# A nanobody against the helix and strand edge of a clostridial HMA domain

The surface covered by the nanobody ran along a helix of the target, an HMA domain-containing protein from Clostridia, through a short loop and onto the neighbouring strands. All structures were computed, and every judgement about binding came from a prediction for the modelled interface, with nothing measured.

Target sequence: MKSVIKIANMKSLADVNSIREAISMNEGVIACQINKEKQEVNVVYDKYFLNEDKLVQCLEDLGYTVL

Starting nanobody: EVQLLESGGGEVQPGGSLRLSCAASGFTFSDYYMSWYRQAPGKQREWVSTIYSDGNIFYAESVKGRFTISRDNAKNTLYLQMSSLRAEDTAVYYCAAGKAEMIGGYPWFTGNKKYWGQGTLVTVKP

Here is the predicted structure of the unmutated complex.
Amino acid sequence: MKSVIKIANMKSLADVNSIREAISMNEGVIACQINKEKQEVNVVYDKYFLNEDKLVQCLEDLGYTVL
Amino acid sequence: EVQLLESGGGEVQPGGSLRLSCAASGFTFSDYYMSWYRQAPGKQREWVSTIYSDGNIFYAESVKGRFTISRDNAKNTLYLQMSSLRAEDTAVYYCAAGKAEMIGGYPWFTGNKKYWGQGTLVTVKP
């Protein structure tokens, strides 16, 4: 399963690292690629462990605005 | 077999200092970015700090200026120097290792190759 999550306030490399660390803590995340310039988080995950809503909630809990 | 073994936890008074160590084996240490996480009782595990193999370093806002992450690639060891400790720093601290892989020409950070230690307890007395 692959999701592309757009984030309005990902501005710095520190934001990229914070998002990567948060996403990678979730069981079922297989891979994550973050494009700072497009403000996009690409996540490959196992649908039996996760869904996009849980990933979105994870990011919003950190203070990021998901579009 | 991959192993991450944390040590250096203990009890400390507010304002005190501790140095945590994480000894790594079973993988090429210099290829991995290394992180500290912590989990207080009844709370979700939270990210603390990350050091990349190229020397880039990041901290959670709650620990900036108080904690210093470092690594010694020759000793396969990750460190966390903790200073100005507060009661809210009480937690089990975990070492973690992660790696990027090139997939379709892009660097992908892989969650299924993230390795974890068993943790070391830090208690800051109230």

Numbering is sequential along each chain and follows no antibody scheme. At the start, the nanobody's S35, Y37, W47, T50, Y52 and F58 faced the target helix, while Y106, W108, F109 and G111 of its CDR3 loop lay along the adjacent strand. Each step made one edit to the baseline, meaning the best design up to that point.

## CDR1 and CDR2 at the helix

The first step, Y52->P, replaced a CDR2 tyrosine that hydrogen-bonded to target N17 and R20. As I read the prediction, this was a loss for binding, and the baseline stood. The variant could not be placed reliably on the target. Proline has no side-chain group for hydrogen bonding, so the loss of those bonds was a plausible cause.

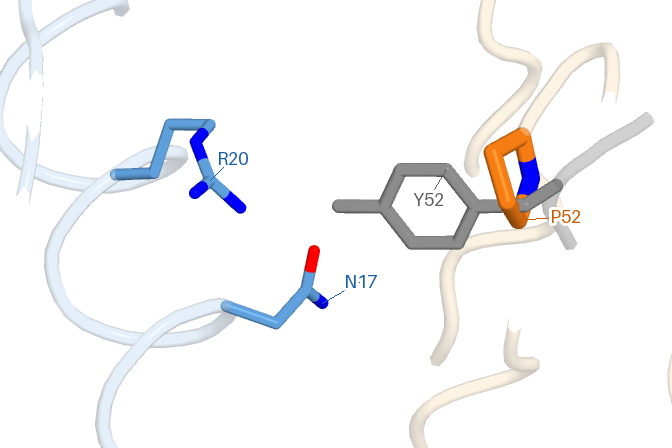
Y52->P is shown with the old side chain in gray, the new one in orange and target N17 and R20 in blue. Dashes in these pictures mark polar contacts in a single prediction; the discussion ignores those that don't recur across predictions.

T50->Q lengthened a CDR2 residue that hydrogen-bonded to target E21. On a first look at the prediction, it seemed to hurt binding, and it was dropped. No dependable pose emerged. Glutamine is also polar, but its amide may have reached too far to stand in for the threonine hydroxyl.

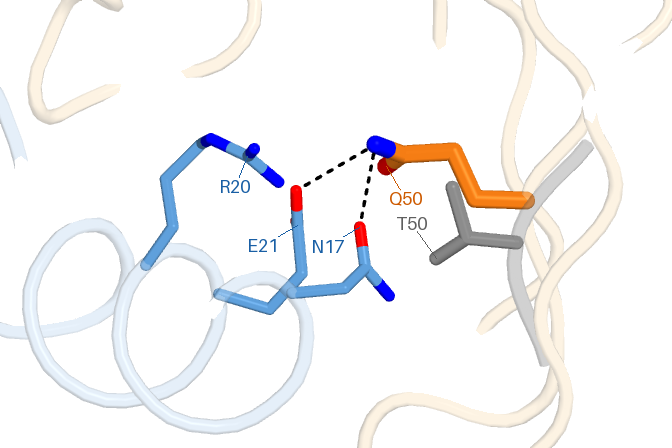
T50->Q is shown beside target N17, R20 and E21.

In CDR1, Y33->K put a positive charge in place of a ring that only grazed target E21. Relative to the baseline, the variant was predicted to bind worse, so the tyrosine stayed. Its placement was uncertain, and so faint an original contact did not explain the decline.

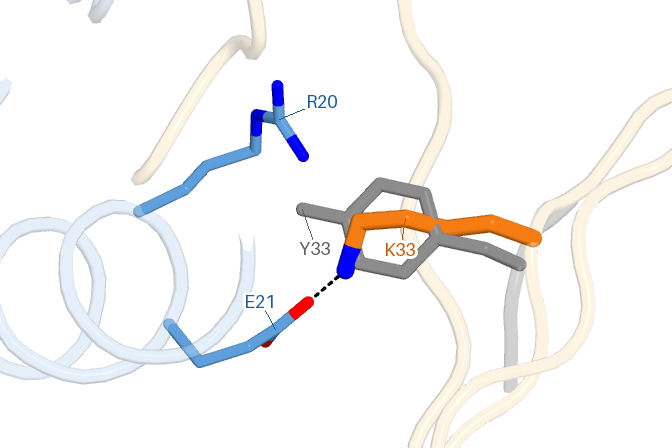
Y33->K is shown near target R20 and E21.

Y52->T exchanged the tyrosine bonded to target N17 and R20 for a smaller hydroxyl-bearing residue. Predicted binding went down, and the edit was set aside. There was no trustworthy structure to inspect. Taken with the proline result, this suggested that the position needed the reach or bulk of tyrosine.

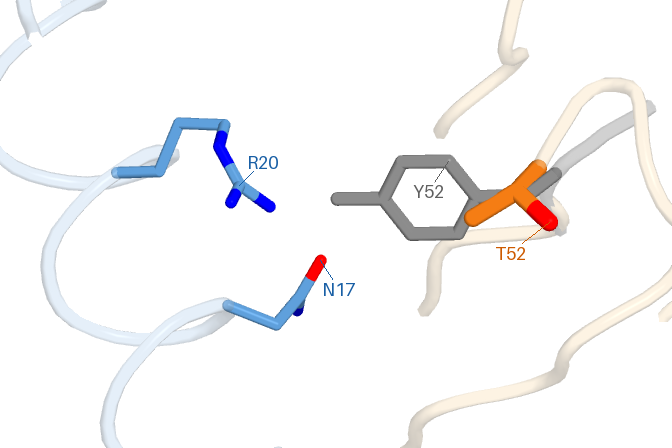
Y52->T is laid onto the earlier design's pose, with target N17 and R20.

## CDR3 along the strand edge

F109->L altered a CDR3 residue whose ring rested against target R20 and whose backbone hydrogen-bonded to that of target C32. I took the computed result as a loss for binding, and phenylalanine remained. The new contacts could not be assigned. Leucine offers the same backbone groups, so the likelier deficit was the flat ring, which suits the side of an arginine.

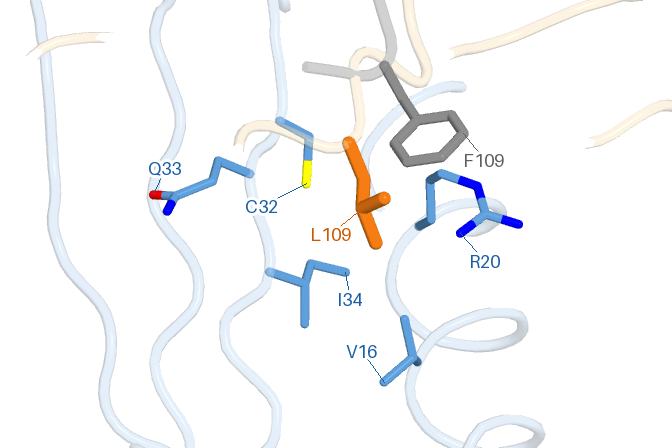
F109->L is shown among target V16, R20, C32, Q33 and I34.

K114->E reversed the charge of a CDR3 residue that had no persistent contact with the target. The edit appeared to harm modelled binding and was not kept. The variant had no well-defined pose, and direct contacts offered no explanation. An effect on loop shape, or longer-range repulsion from target E21, was conceivable.

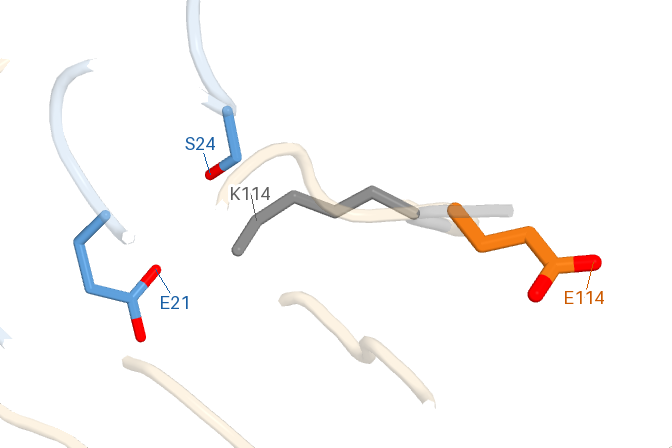
K114->E is laid onto the earlier design's pose, with target E21 and S24.

F109->I placed a branched aliphatic side chain at the position that met target R20 and paired with the C32 backbone. Compared with the baseline, it was expected to bind less well, and it was discarded. Its position on the target was unresolved. Since leucine had also fallen short, hydrophobicity alone apparently could not replace the ring.

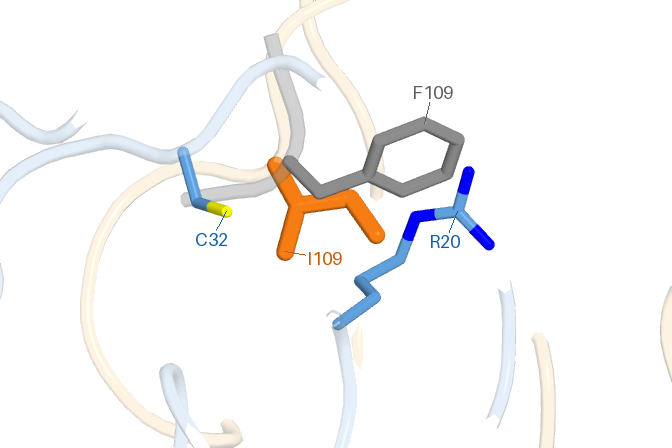
F109->I is shown with target R20 and C32.

W108->F shrank the CDR3 side chain that spread across target A31, C32, Q33, N42 and V44. Computed binding fell, leaving the baseline unchanged. No reliable complex was obtained, but a single ring would probably cover less of this strand surface than the fused rings of tryptophan.

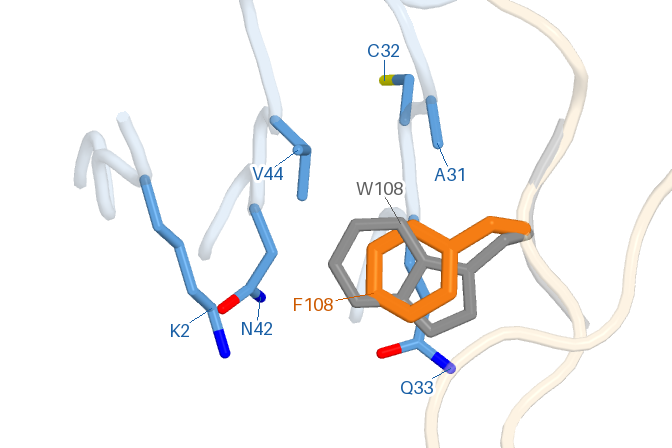
W108->F is shown against target K2, A31, C32, Q33, N42 and V44.

## Light contacts at the helix and strand

Y33->E made an acid of the CDR1 tyrosine that brushed target E21. In my reading this was a predicted loss, and it was not carried forward. The pose was indeterminate. Charge repulsion could not account for the lysine result as well, so a better inference was that the ring helped to support the nanobody's own binding surface.

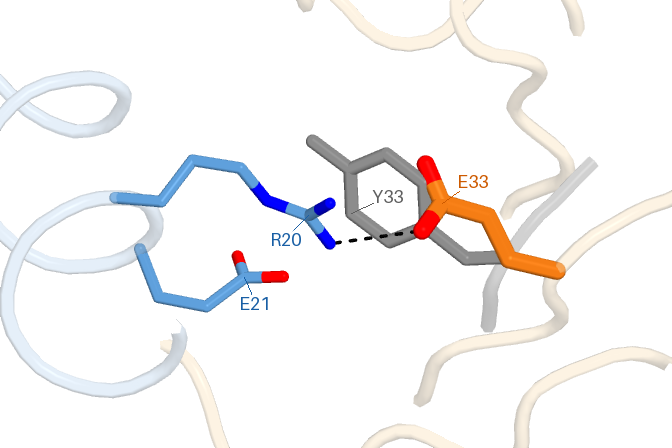
Y33->E is shown near target R20 and E21.

T110->I made a CDR3 residue more hydrophobic where it lightly touched target I30 and A31. At a glance, the edit seemed neutral for predicted binding, and the baseline kept threonine. Isoleucine skimmed the same residues as well as target S24. These contacts were presumably too slight to matter.

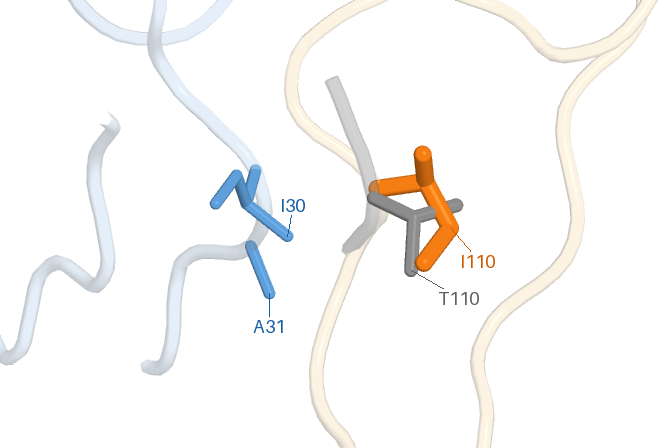
T110->I is shown beside target I30 and A31.

## Aromatic contacts with the helix and sheet

F58->I removed a CDR2 ring that lay against L13, A14 and N17 of the target helix. Against the baseline, the variant was predicted to bind worse, so phenylalanine was retained. Its contacts could not be established. The shorter, branched isoleucine may have been unable to span this stretch of helix.

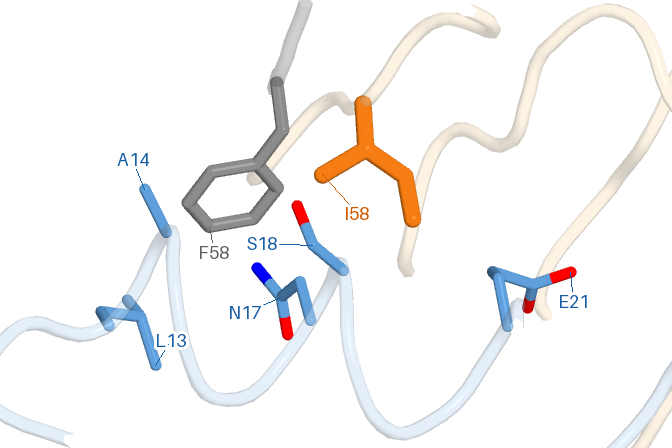
F58->I is shown along target L13, A14, N17, S18 and E21.

W108->T put a small polar residue in place of the tryptophan covering target A31, C32, Q33, N42 and V44. Expected binding declined, and the edit was left behind. The prediction settled on no clear arrangement. As with phenylalanine, reduced coverage of the strands was the probable cost.

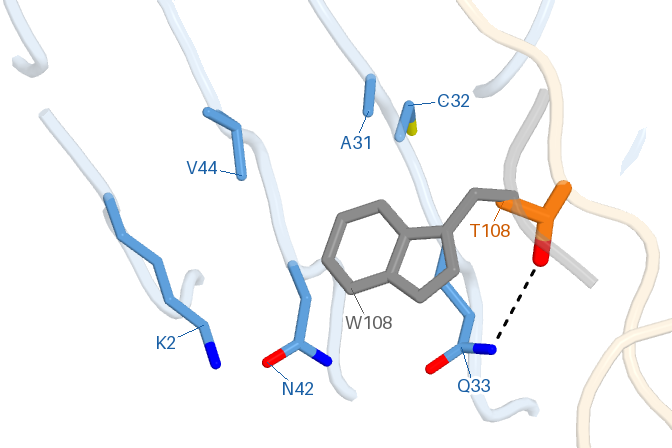
W108->T is shown against target K2, A31, C32, Q33, N42 and V44.

## CDR3 at the strands and connecting loop

T110->F introduced a ring where threonine had made only glancing contact with target I30 and A31. As I saw it, this was a predicted gain for binding, and the variant became the baseline. F110 settled against target A31, and the nanobody's framework residue R45 gained a contact with target M25. The ring may have reached over the small alanine as neither threonine nor isoleucine could, although the framework contact might also have contributed.

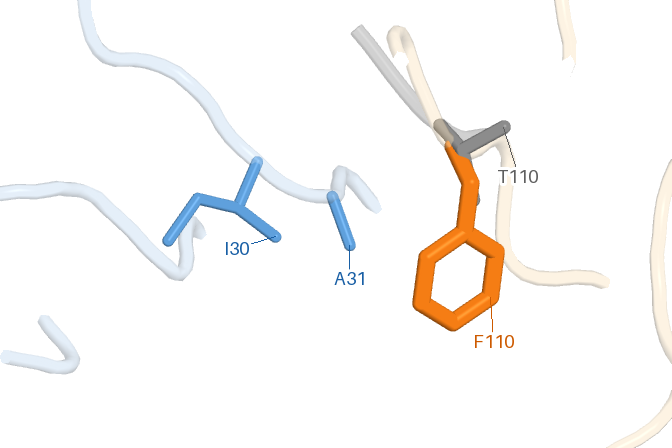
T110->F is shown beside target I30 and A31.

With F110 in place, W108->Y substituted a phenol for the indole lying across target A31, C32, Q33, N42 and V44. On inspection, it seemed to hurt predicted binding severely, and tryptophan stayed. The variant lacked a credible pose. All three replacements pointed to a need for the size and shape of tryptophan, though the changed baseline prevented a direct ranking of tyrosine against the other two.

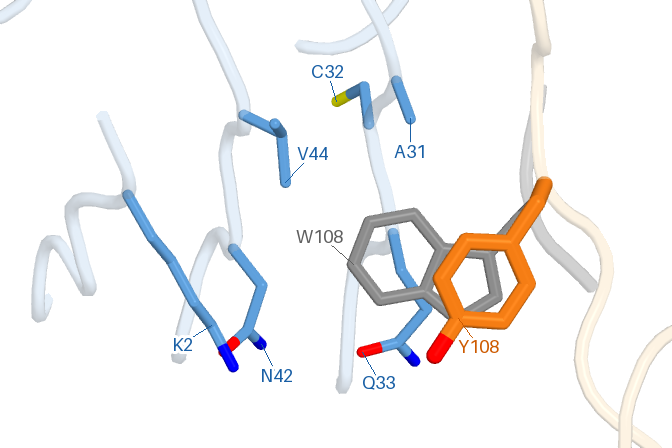
W108->Y is shown against target K2, A31, C32, Q33, N42 and V44.

G111->P replaced a CDR3 glycine whose backbone hydrogen-bonded to that of target I30. Relative to the baseline, the variant was predicted to bind far better, and P111 was carried forward with F110. Proline nestled against target S24 and V29, while the backbone bond disappeared, as did the contact between nanobody R45 and target M25. Its ring probably filled space where the target helix ran into the loop, and it may also have stiffened CDR3 in a suitable shape.

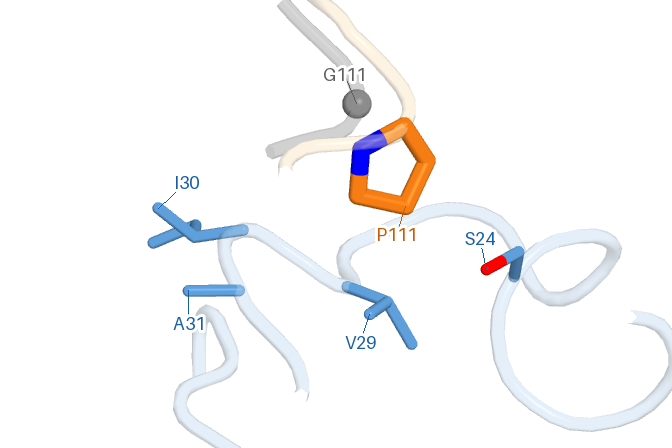
G111->P is shown among target S24, V29, I30 and A31.

## The base of CDR1

S35->G removed a CDR1 side chain that had hydrogen-bonded to target E21 in the starting design but only grazed it in the current baseline. Predicted binding went up, and the edit was kept. G35 made no lasting contact with the target, while nanobody R45 again leaned on target M25. The contacts at the edited position did not explain the gain, though the extra room may have let the surrounding framework sit better against the helix.

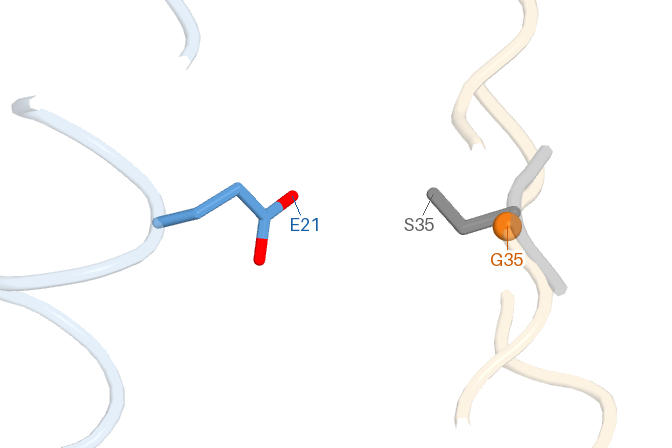
S35->G is shown with target E21.

## The whole interface

The best design overall combined T110->F, G111->P and S35->G. It was predicted to bind far better than the starting nanobody, and its interface was modelled with confidence.

Final nanobody: EVQLLESGGGEVQPGGSLRLSCAASGFTFSDYYMGWYRQAPGKQREWVSTIYSDGNIFYAESVKGRFTISRDNAKNTLYLQMSSLRAEDTAVYYCAAGKAEMIGGYPWFFPNKKYWGQGTLVTVKP

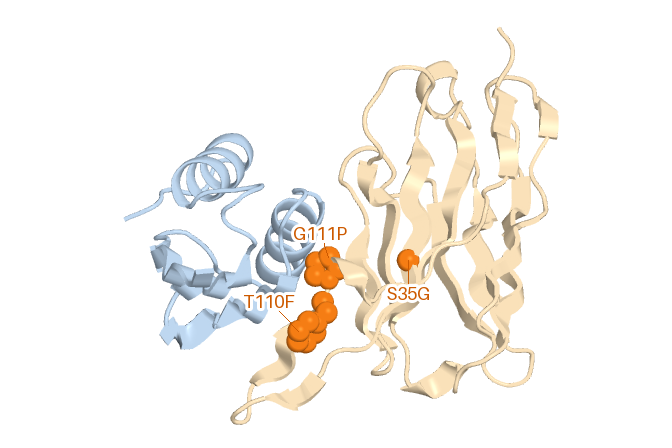
The final complex is shown with the target in pale blue, the nanobody in pale orange and the side chains that differ from the start as orange spheres.

Along the helix, the predictions favored precisely placed hydroxyl groups among aromatic side chains. Nanobody T50 supplied a short hydrogen-bonding partner for target E21, Y52 reached target N17 and R20, and F58 covered target L13, A14 and N17. The framework residues Y37, R45 and W47 completed this face but were never varied. In CDR1, tyrosine was preferred to either charge at position 33, and glycine to serine at 35.

Along the strands and loop, the predictions favored a run of rings in CDR3. These were tryptophan at 108 across the strands, phenylalanine at 109 against target R20, phenylalanine at 110 over target A31, and proline at 111 against target S24 and V29. They disfavored smaller replacements at nanobody positions 52, 58, 108 and 109, the longer glutamine at 50, and glutamate at 114, even though the lysine there made no steady contact with the target.